The target is a response regulator with a CheY-like receiver domain and a winged-helix DNA-binding domain, from Gammaproteobacteria.

Target sequence: MQTMELKQKKVMIVDDEDFMFRLLELALSPFYQLCYAKSGVEALQLVLQQQPDLVMMDICMPGLDGLDTCRLLKNAPETGHIPILIMSGLDTPRDEMIALDAGADAFVSKPISARHIQMLVDDLLCSHMHK

Starting minibinder sequence: MSIEAILRELRRLLERAMSPDGGGPPDDLRDEAVDALFDFFFNFRDSEEFRELRPPVERFIAYIRRRR

Folding the sequences together gives this model.
């Protein structure tokens, strides 16, 4: 293992539409290294390979959805420590409660702002670094 | 407002953010454009109209990256 003294934090984006990755790239790059998984199944595989410091995940995906992916990541010994941010286009207390019950560390719904995403990602990464 | 009207306003916003004077957009105009794209994505990601937005968005991304 190489030291991480100068390594930029890595954020994985999980969404079946690459457009979300492009938008988050505009908002978060140059602060973080980004990587992309196009499905929950791909995320489970790439997390082990890419070793992200945070996963941002859309809740609605075909096949293995974001809630099930979150549960699987949180229950696995090698990935359960990784903070997970769930993103939703729905703004209901039920969706937030379901996401937190699945093990998500944070939930964001619309309206989503570039500044808010930047602050939330920074908070999650700093919180897990110090604890 | 119809989805077509929303698309028209988004295109206008992106064109404004891609200044013809060769300078990048002001930070707040860039963030406004990104925020409007987030909102459209979450509301209309499965619509046919969303696919029509991809070419202007790709131009905006290329524009922003050239300035950095």
């Amino acid at each position: 293992m190489q030291t991480m003294e100068l390594k930029q934090k890595k954020v994985m984006i999980v969404d079946d539409e690459d457009f979300m990755f492009r938008l988050l790239e505009l908002a978060l790059s140059p602060f973080y290294q980004l990587c992309y998984a196009k499905s929950g199944v791909e995320a489970l595989q790439l997390v082990l390979q890419q070793q992200p410091d945070l996963v941002m995940m859309d809740i609605c995906m075909p096949g293995l959805d974001g809630l099930d992916t979150c549960r699987l990541l949180k229950n696995a010994p090698e990935t359960g420590h990784i903070p997970i941010l769930i993103m939703s286009g729905l703004d209901t207390p039920r969706d937030e409660m379901i996401a937190l019950d699945a093990g998500a560390d944070a939930f964001v719904s619309k309206p989503i702002s570039a500044r808010h995403i930047q602050m939330l990602v920074d908070d999650l990464l700093c919180s897990h670094m110090h604890k | 407002m119809s989805i077509e009207a929303i698309l028209r306003e988004l295109r206008r916003l992106l064109e404004r953010a891609m200044s013809p004077d060769g300078g990048g957009p002001p930070d707040d105009l860039r963030d406004e454009a990104v925020d409007a794209l987030f909102d459209f994505f979450f509301n209309f990601r499965d619509s046919e109209e969303f696919r029509e937005l991809r070419p202007p968005v790709e131009r905006f991304i290329a524009y922003i990256r050239r300035r950095r």

All structures and outcomes here are predicted by a model, not measured in an experiment.

## Design 1

In the starting binder, the first template, F41 touches target E17, F19, M20 and L23, F42 touches target M20, G89 and I112, and N43 hydrogen-bonds to target K110. What does F41E+F42V+N43A do?

Prediction: The effect is negative. E41 keeps target F19 and M20 and forms a salt bridge with K110, V42 shifts to target K110 and P111, and A43 loses contact. Losing two rings and a hydrogen bond may outweigh the new bridge, but no substitution is isolated.

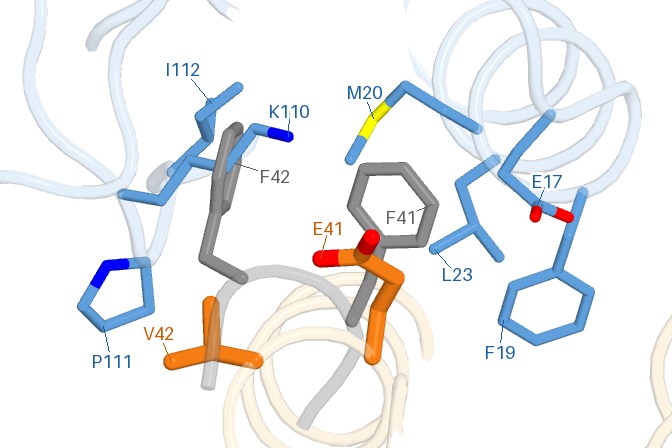
F41E+F42V near target F19, M20 and K110, with old side chains gray, new ones orange and target residues blue. Throughout, dashed lines are the polar contacts of just the one model drawn; the text counts only contacts that most of the models share.

## Design 2

On binder helix 3, V57 touches target F19, E58 forms a salt bridge with target R22, and R65 pairs with target E25 while lying near R22. How does V57I+E58Q+R65H fare?

Prediction: Its effect is negative. I57 still meets target F19 and H65 rests against target E25 and L26, but both salt bridges disappear, probably costing more than relieving the arginine repulsion gains.

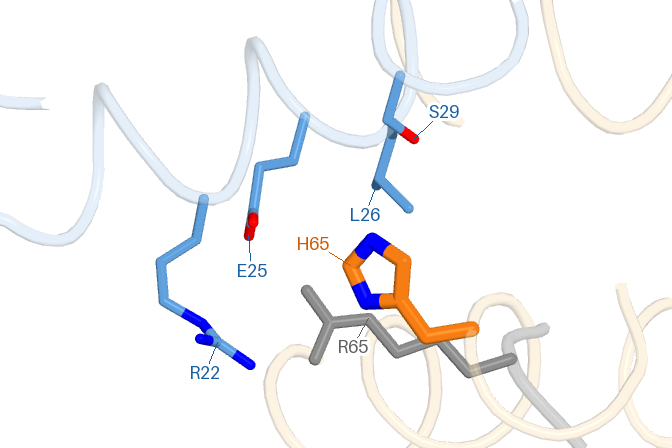
R65H beside target R22, E25 and L26.

## Design 3

F41, on binder helix 2, lies against target E17, F19, M20 and L23. What follows from F41V?

Prediction: A negative effect. Valine keeps all but E17, while binder D35 loses its hydrogen bond to target A114 and binder F38 leaves target I112. The short, branched side chain may change how the helix sits.

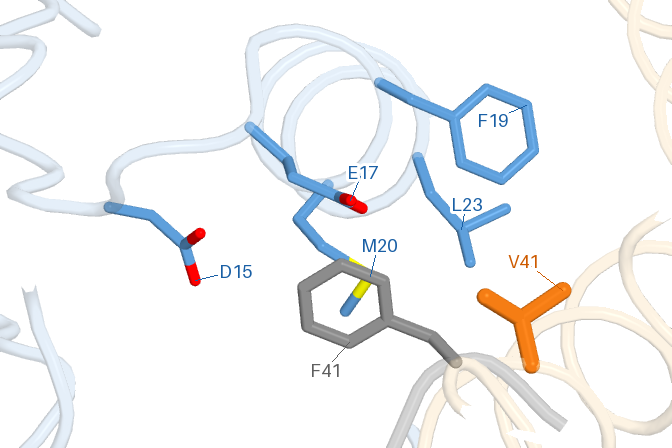
F41V with target E17, F19, M20 and L23.

## Design 4

Binder E58 pairs with target R22. What happens when E58R reverses its charge?

Prediction: The result is negative. R58 finds no stable partner, and binder R54 loses target D18 and F19. An acid likely suits the neighborhood of R22 better than a second positive charge.

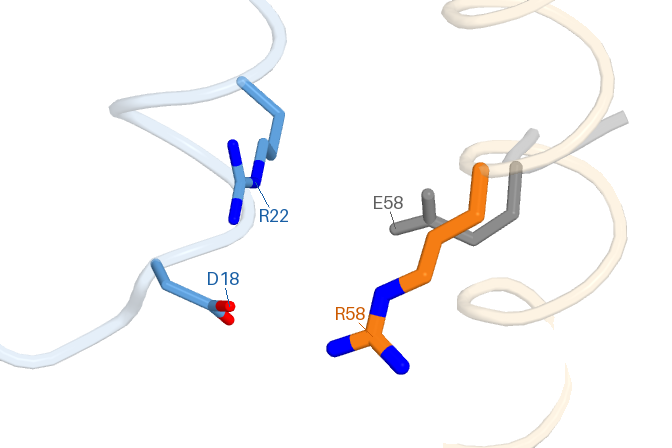
E58R near target D18 and R22.

## Design 5

D35, on binder helix 2, touches target S113 and hydrogen-bonds to the backbone of A114. What is the effect of D35Y?

Prediction: It is negative, and the binder cannot be placed reliably. Bulky tyrosine probably cannot replace a small hydrogen-bond acceptor at the start of a target helix.

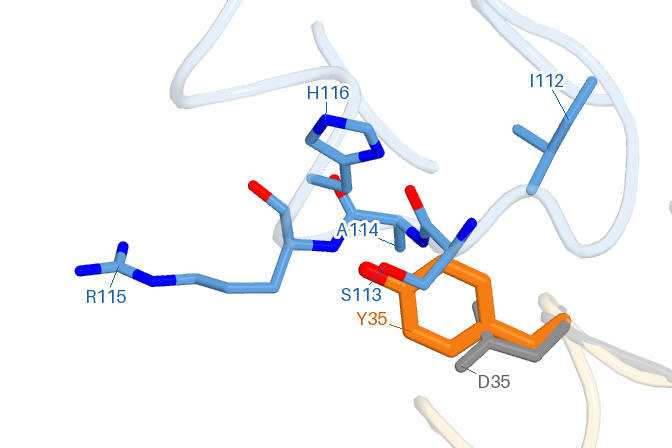
D35Y, overlaid on the template's pose, near target S113, A114 and R115.

## Design 6

I61, on binder helix 3, rests against target R22 and L26. How does I61Y compare?

Prediction: The effect is about neutral, so the template stays. Tyrosine keeps both contacts and adds packing and a hydrogen bond with target E25. That bond may gain little over bonding to water.

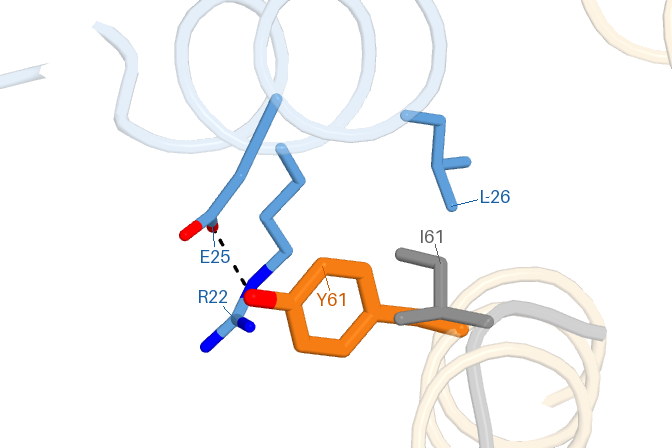
I61Y beside target R22, E25 and L26.

## Design 7

Binder F41 contacts target E17, F19, M20 and L23. What does F41E do alone?

Prediction: The effect is positive, and this becomes the template. E41 touches only target M20 and L23, while binder F42 trades target M20 and I112 for P111. These contacts do not explain the gain, but the result suggests that Design 1 suffers from adding F42V+N43A.

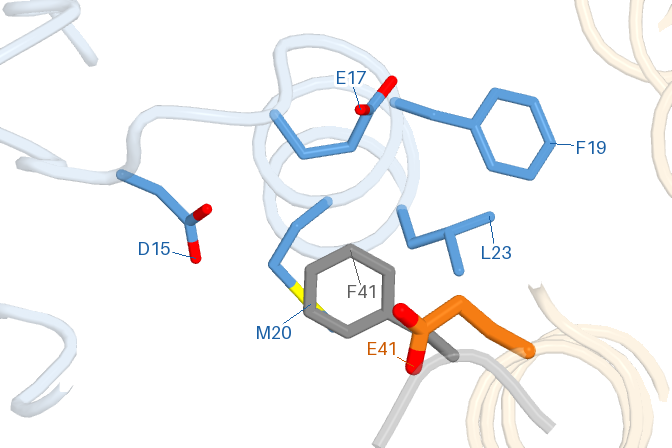
F41E with target E17, F19, M20 and L23.

## Design 8

Binder P25 sits in a loop without lasting target contact, while D31, on helix 2, touches target A114 and hydrogen-bonds to Q118. What comes of P25R+D31N?

Prediction: A positive effect, and both substitutions join the template. N31 keeps those contacts and adds target R115, while R25 has no steady partner. Binder V57 and I64 gain target L23 and L26, respectively. Broader packing may help, though neither substitution can be credited alone.

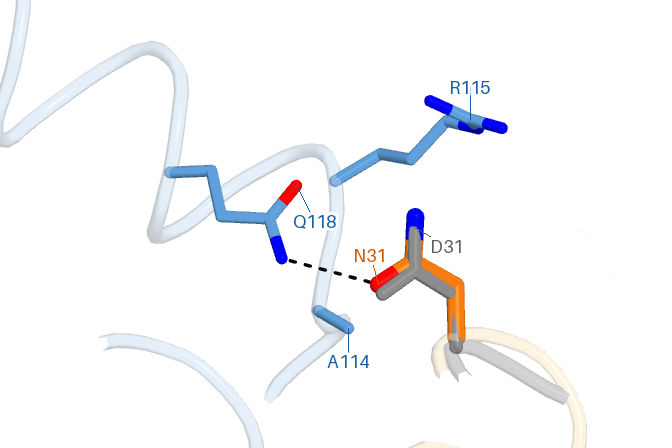
D31N beside target A114, R115 and Q118.

## Design 9

Binder R30, on helix 2, leans on target P30, and binder loop residue D46 has no regular target partner. How does R30S+D46A fare?

Prediction: The effect is strongly negative. Neither new residue holds a contact, and binder F50, R54 and V57 lose target F19, D18 and L23, respectively. Despite gains elsewhere, either the shorter side chain at 30 or the altered loop may unsettle the fit.

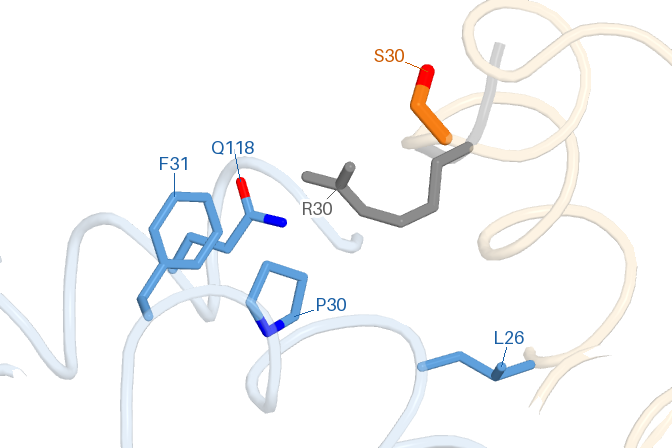
R30S near target L26, P30 and F31.

## Design 10

Binder L37, on helix 2, touches target L23, and binder I61 touches target R22 and L26. What does L37K+I61V do?

Prediction: It has a large negative effect, leaving the binder's placement uncertain. Burying a charge against leucine is a plausible cause, though the smaller valine may contribute.

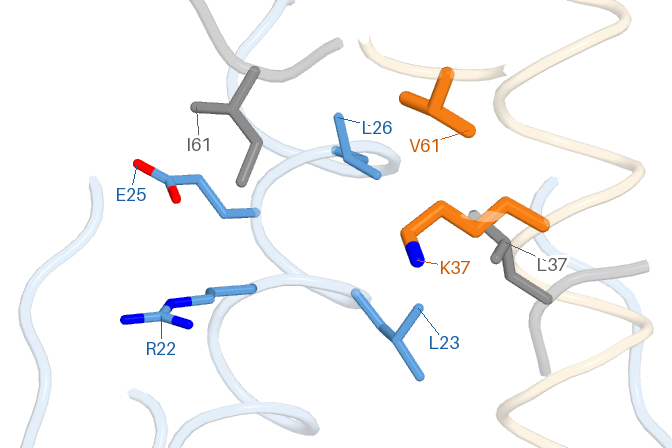
L37K+I61V with target R22, L23 and L26.

## Design 11

E49, on binder helix 3, makes no sustained target contact. What is the effect of E49D?

Prediction: Strongly negative. D49 makes none either, so contacts offer no explanation. Aspartate favors helices less than glutamate does, which might disturb the binder's fold.

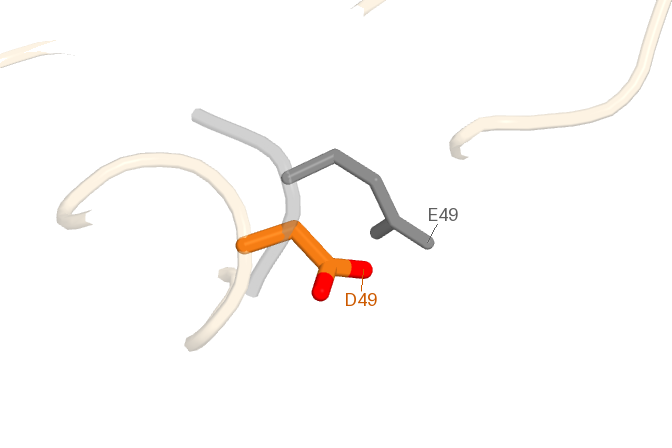
E49D, with no target residue close enough to show.

## Design 12

Binder L37 meets target L23, and L53, on binder helix 3, meets target F19. What follows from L37Y+L53T?

Prediction: The outcome is strongly negative, with no dependable model of the complex. Tyrosine may crowd target L23, or the smaller, polar threonine may cover F19 poorly.

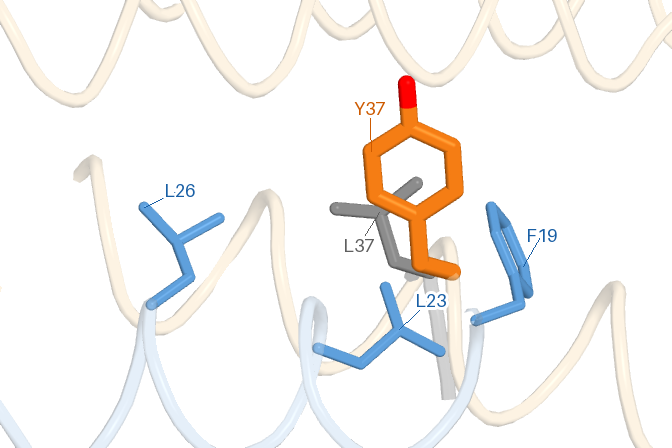
L37Y near target F19, L23 and L26.

## Design 13

F50, on binder helix 3, sits against target F19. How does F50R compare?

Prediction: A large negative effect results. R50 exchanges that contact for a salt bridge with target E17, and binder E41 and V57 both lose target L23. The charge pair apparently cannot replace nonpolar packing here.

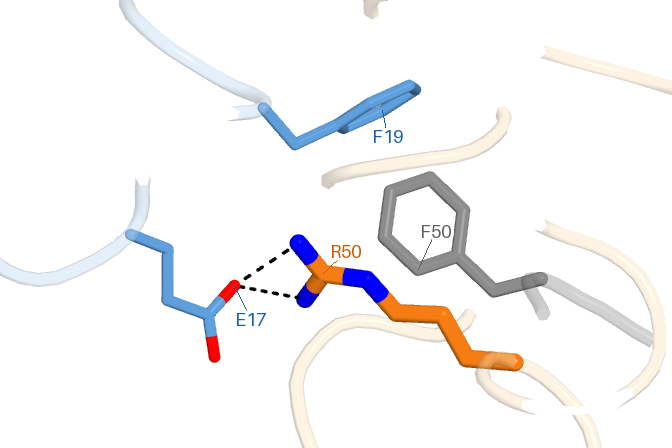
F50R near target E17 and F19, with the template overlaid on the new pose.

## Design 14

Binder I6, on helix 1, has no stable target contact. On helix 2, V34 touches target L26, A27 and A114, and D39 grazes target P111. What does I6L+V34I+D39Q do?

Prediction: The effect is negative. L6 stays off the interface, I34 keeps the same partners and Q39 settles against target P111, but binder R30, V57 and F60 lose contacts. Extra bulk at 34 may nudge the binder aside, though it is not tested alone.

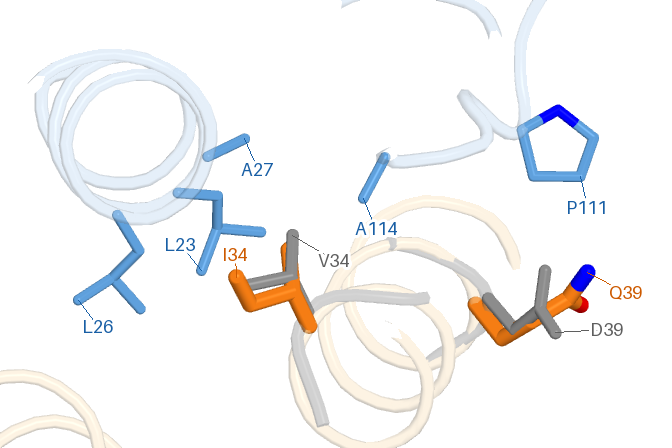
V34I+D39Q with target L26, A27, P111 and A114.

## Design 15

Binder L37 and F50 touch target L23 and F19, respectively, and binder E58 pairs with target R22. What comes of L37F+F50M+E58A?

Prediction: Together they have a strongly negative effect, and the new contacts cannot be assigned with confidence. Reshaping two nonpolar contacts while removing a salt bridge may disrupt too much at once.

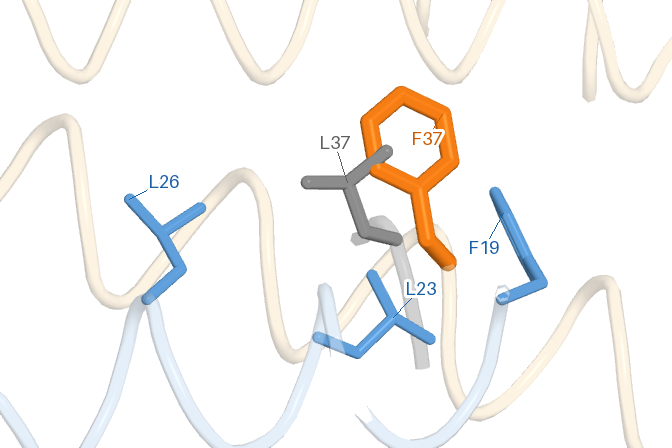
L37F beside target F19, L23 and L26.

## Design 16

Binder D39 brushes target P111, E41 touches target M20 and L23, and F42 touches target K110 and P111. How does D39Q+E41Y+F42Y fare?

Prediction: The effect is positive, and all three are kept. Y41 covers target E17, F19 and M20, Y42 reaches target M20, G89 and K110, and Q39 remains marginal. Binder F40 also gains target F19. Aromatic packing around F19 and M20 is a likely reason, but the individual contributions are unknown.

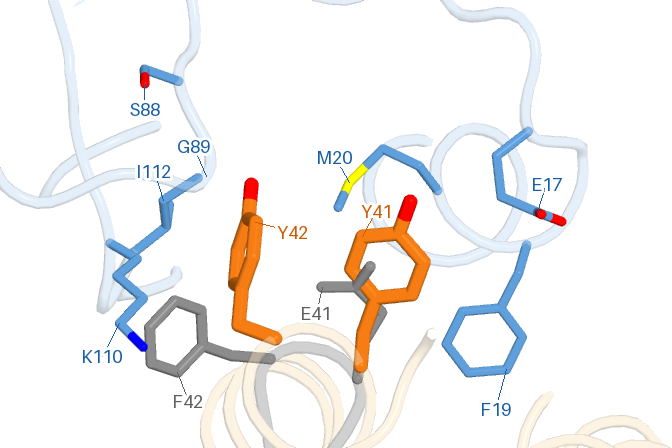
E41Y+F42Y with target E17, F19, M20, G89 and K110.

## What the target favors

Design 16 is the best overall. It carries P25R+D31N+D39Q+F41Y+F42Y relative to the start, with a large positive predicted effect and a confidently modelled interface.

Final sequence: MSIEAILRELRRLLERAMSPDGGGRPDDLRNEAVDALFQFYYNFRDSEEFRELRPPVERFIAYIRRRR

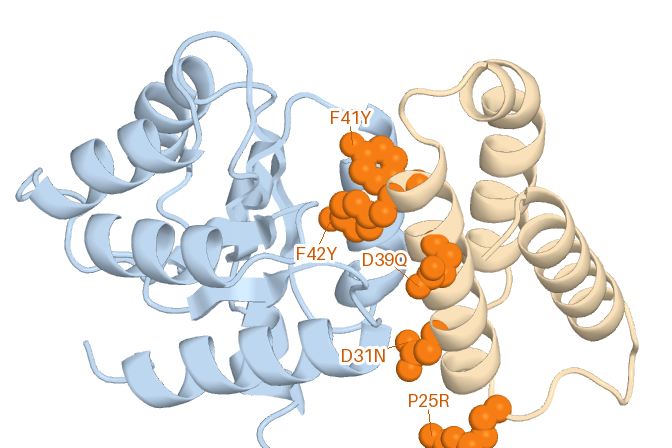
The final complex, with the target pale blue, the binder pale orange and side chains that differ from the start as orange spheres.

The predictions favor a nonpolar face on binder helices 2 and 3, including V34, L37, F38, F50, V57 and I61, over target F19, M20, L23 and L26. Tyrosines at binder 41 and 42 suit the area around target M20, although 41 need not be aromatic: glutamate improves on phenylalanine, whereas valine does worse.

Around that face, they favor matched polar groups: binder N31 with target Q118, D35 with the target A114 backbone, R54 with target E17 and R65 with target E25. They also favor keeping binder R30, E49 and E58, though E49 has no steady contact and E58 ends up against target F19 instead of pairing with R22.

They disfavor tyrosine at binder 35, aspartate at 49 and arginine at 50 or 58. Every design that puts a charge or a ring in place of L37 is also predicted to be far worse, although each carries other substitutions.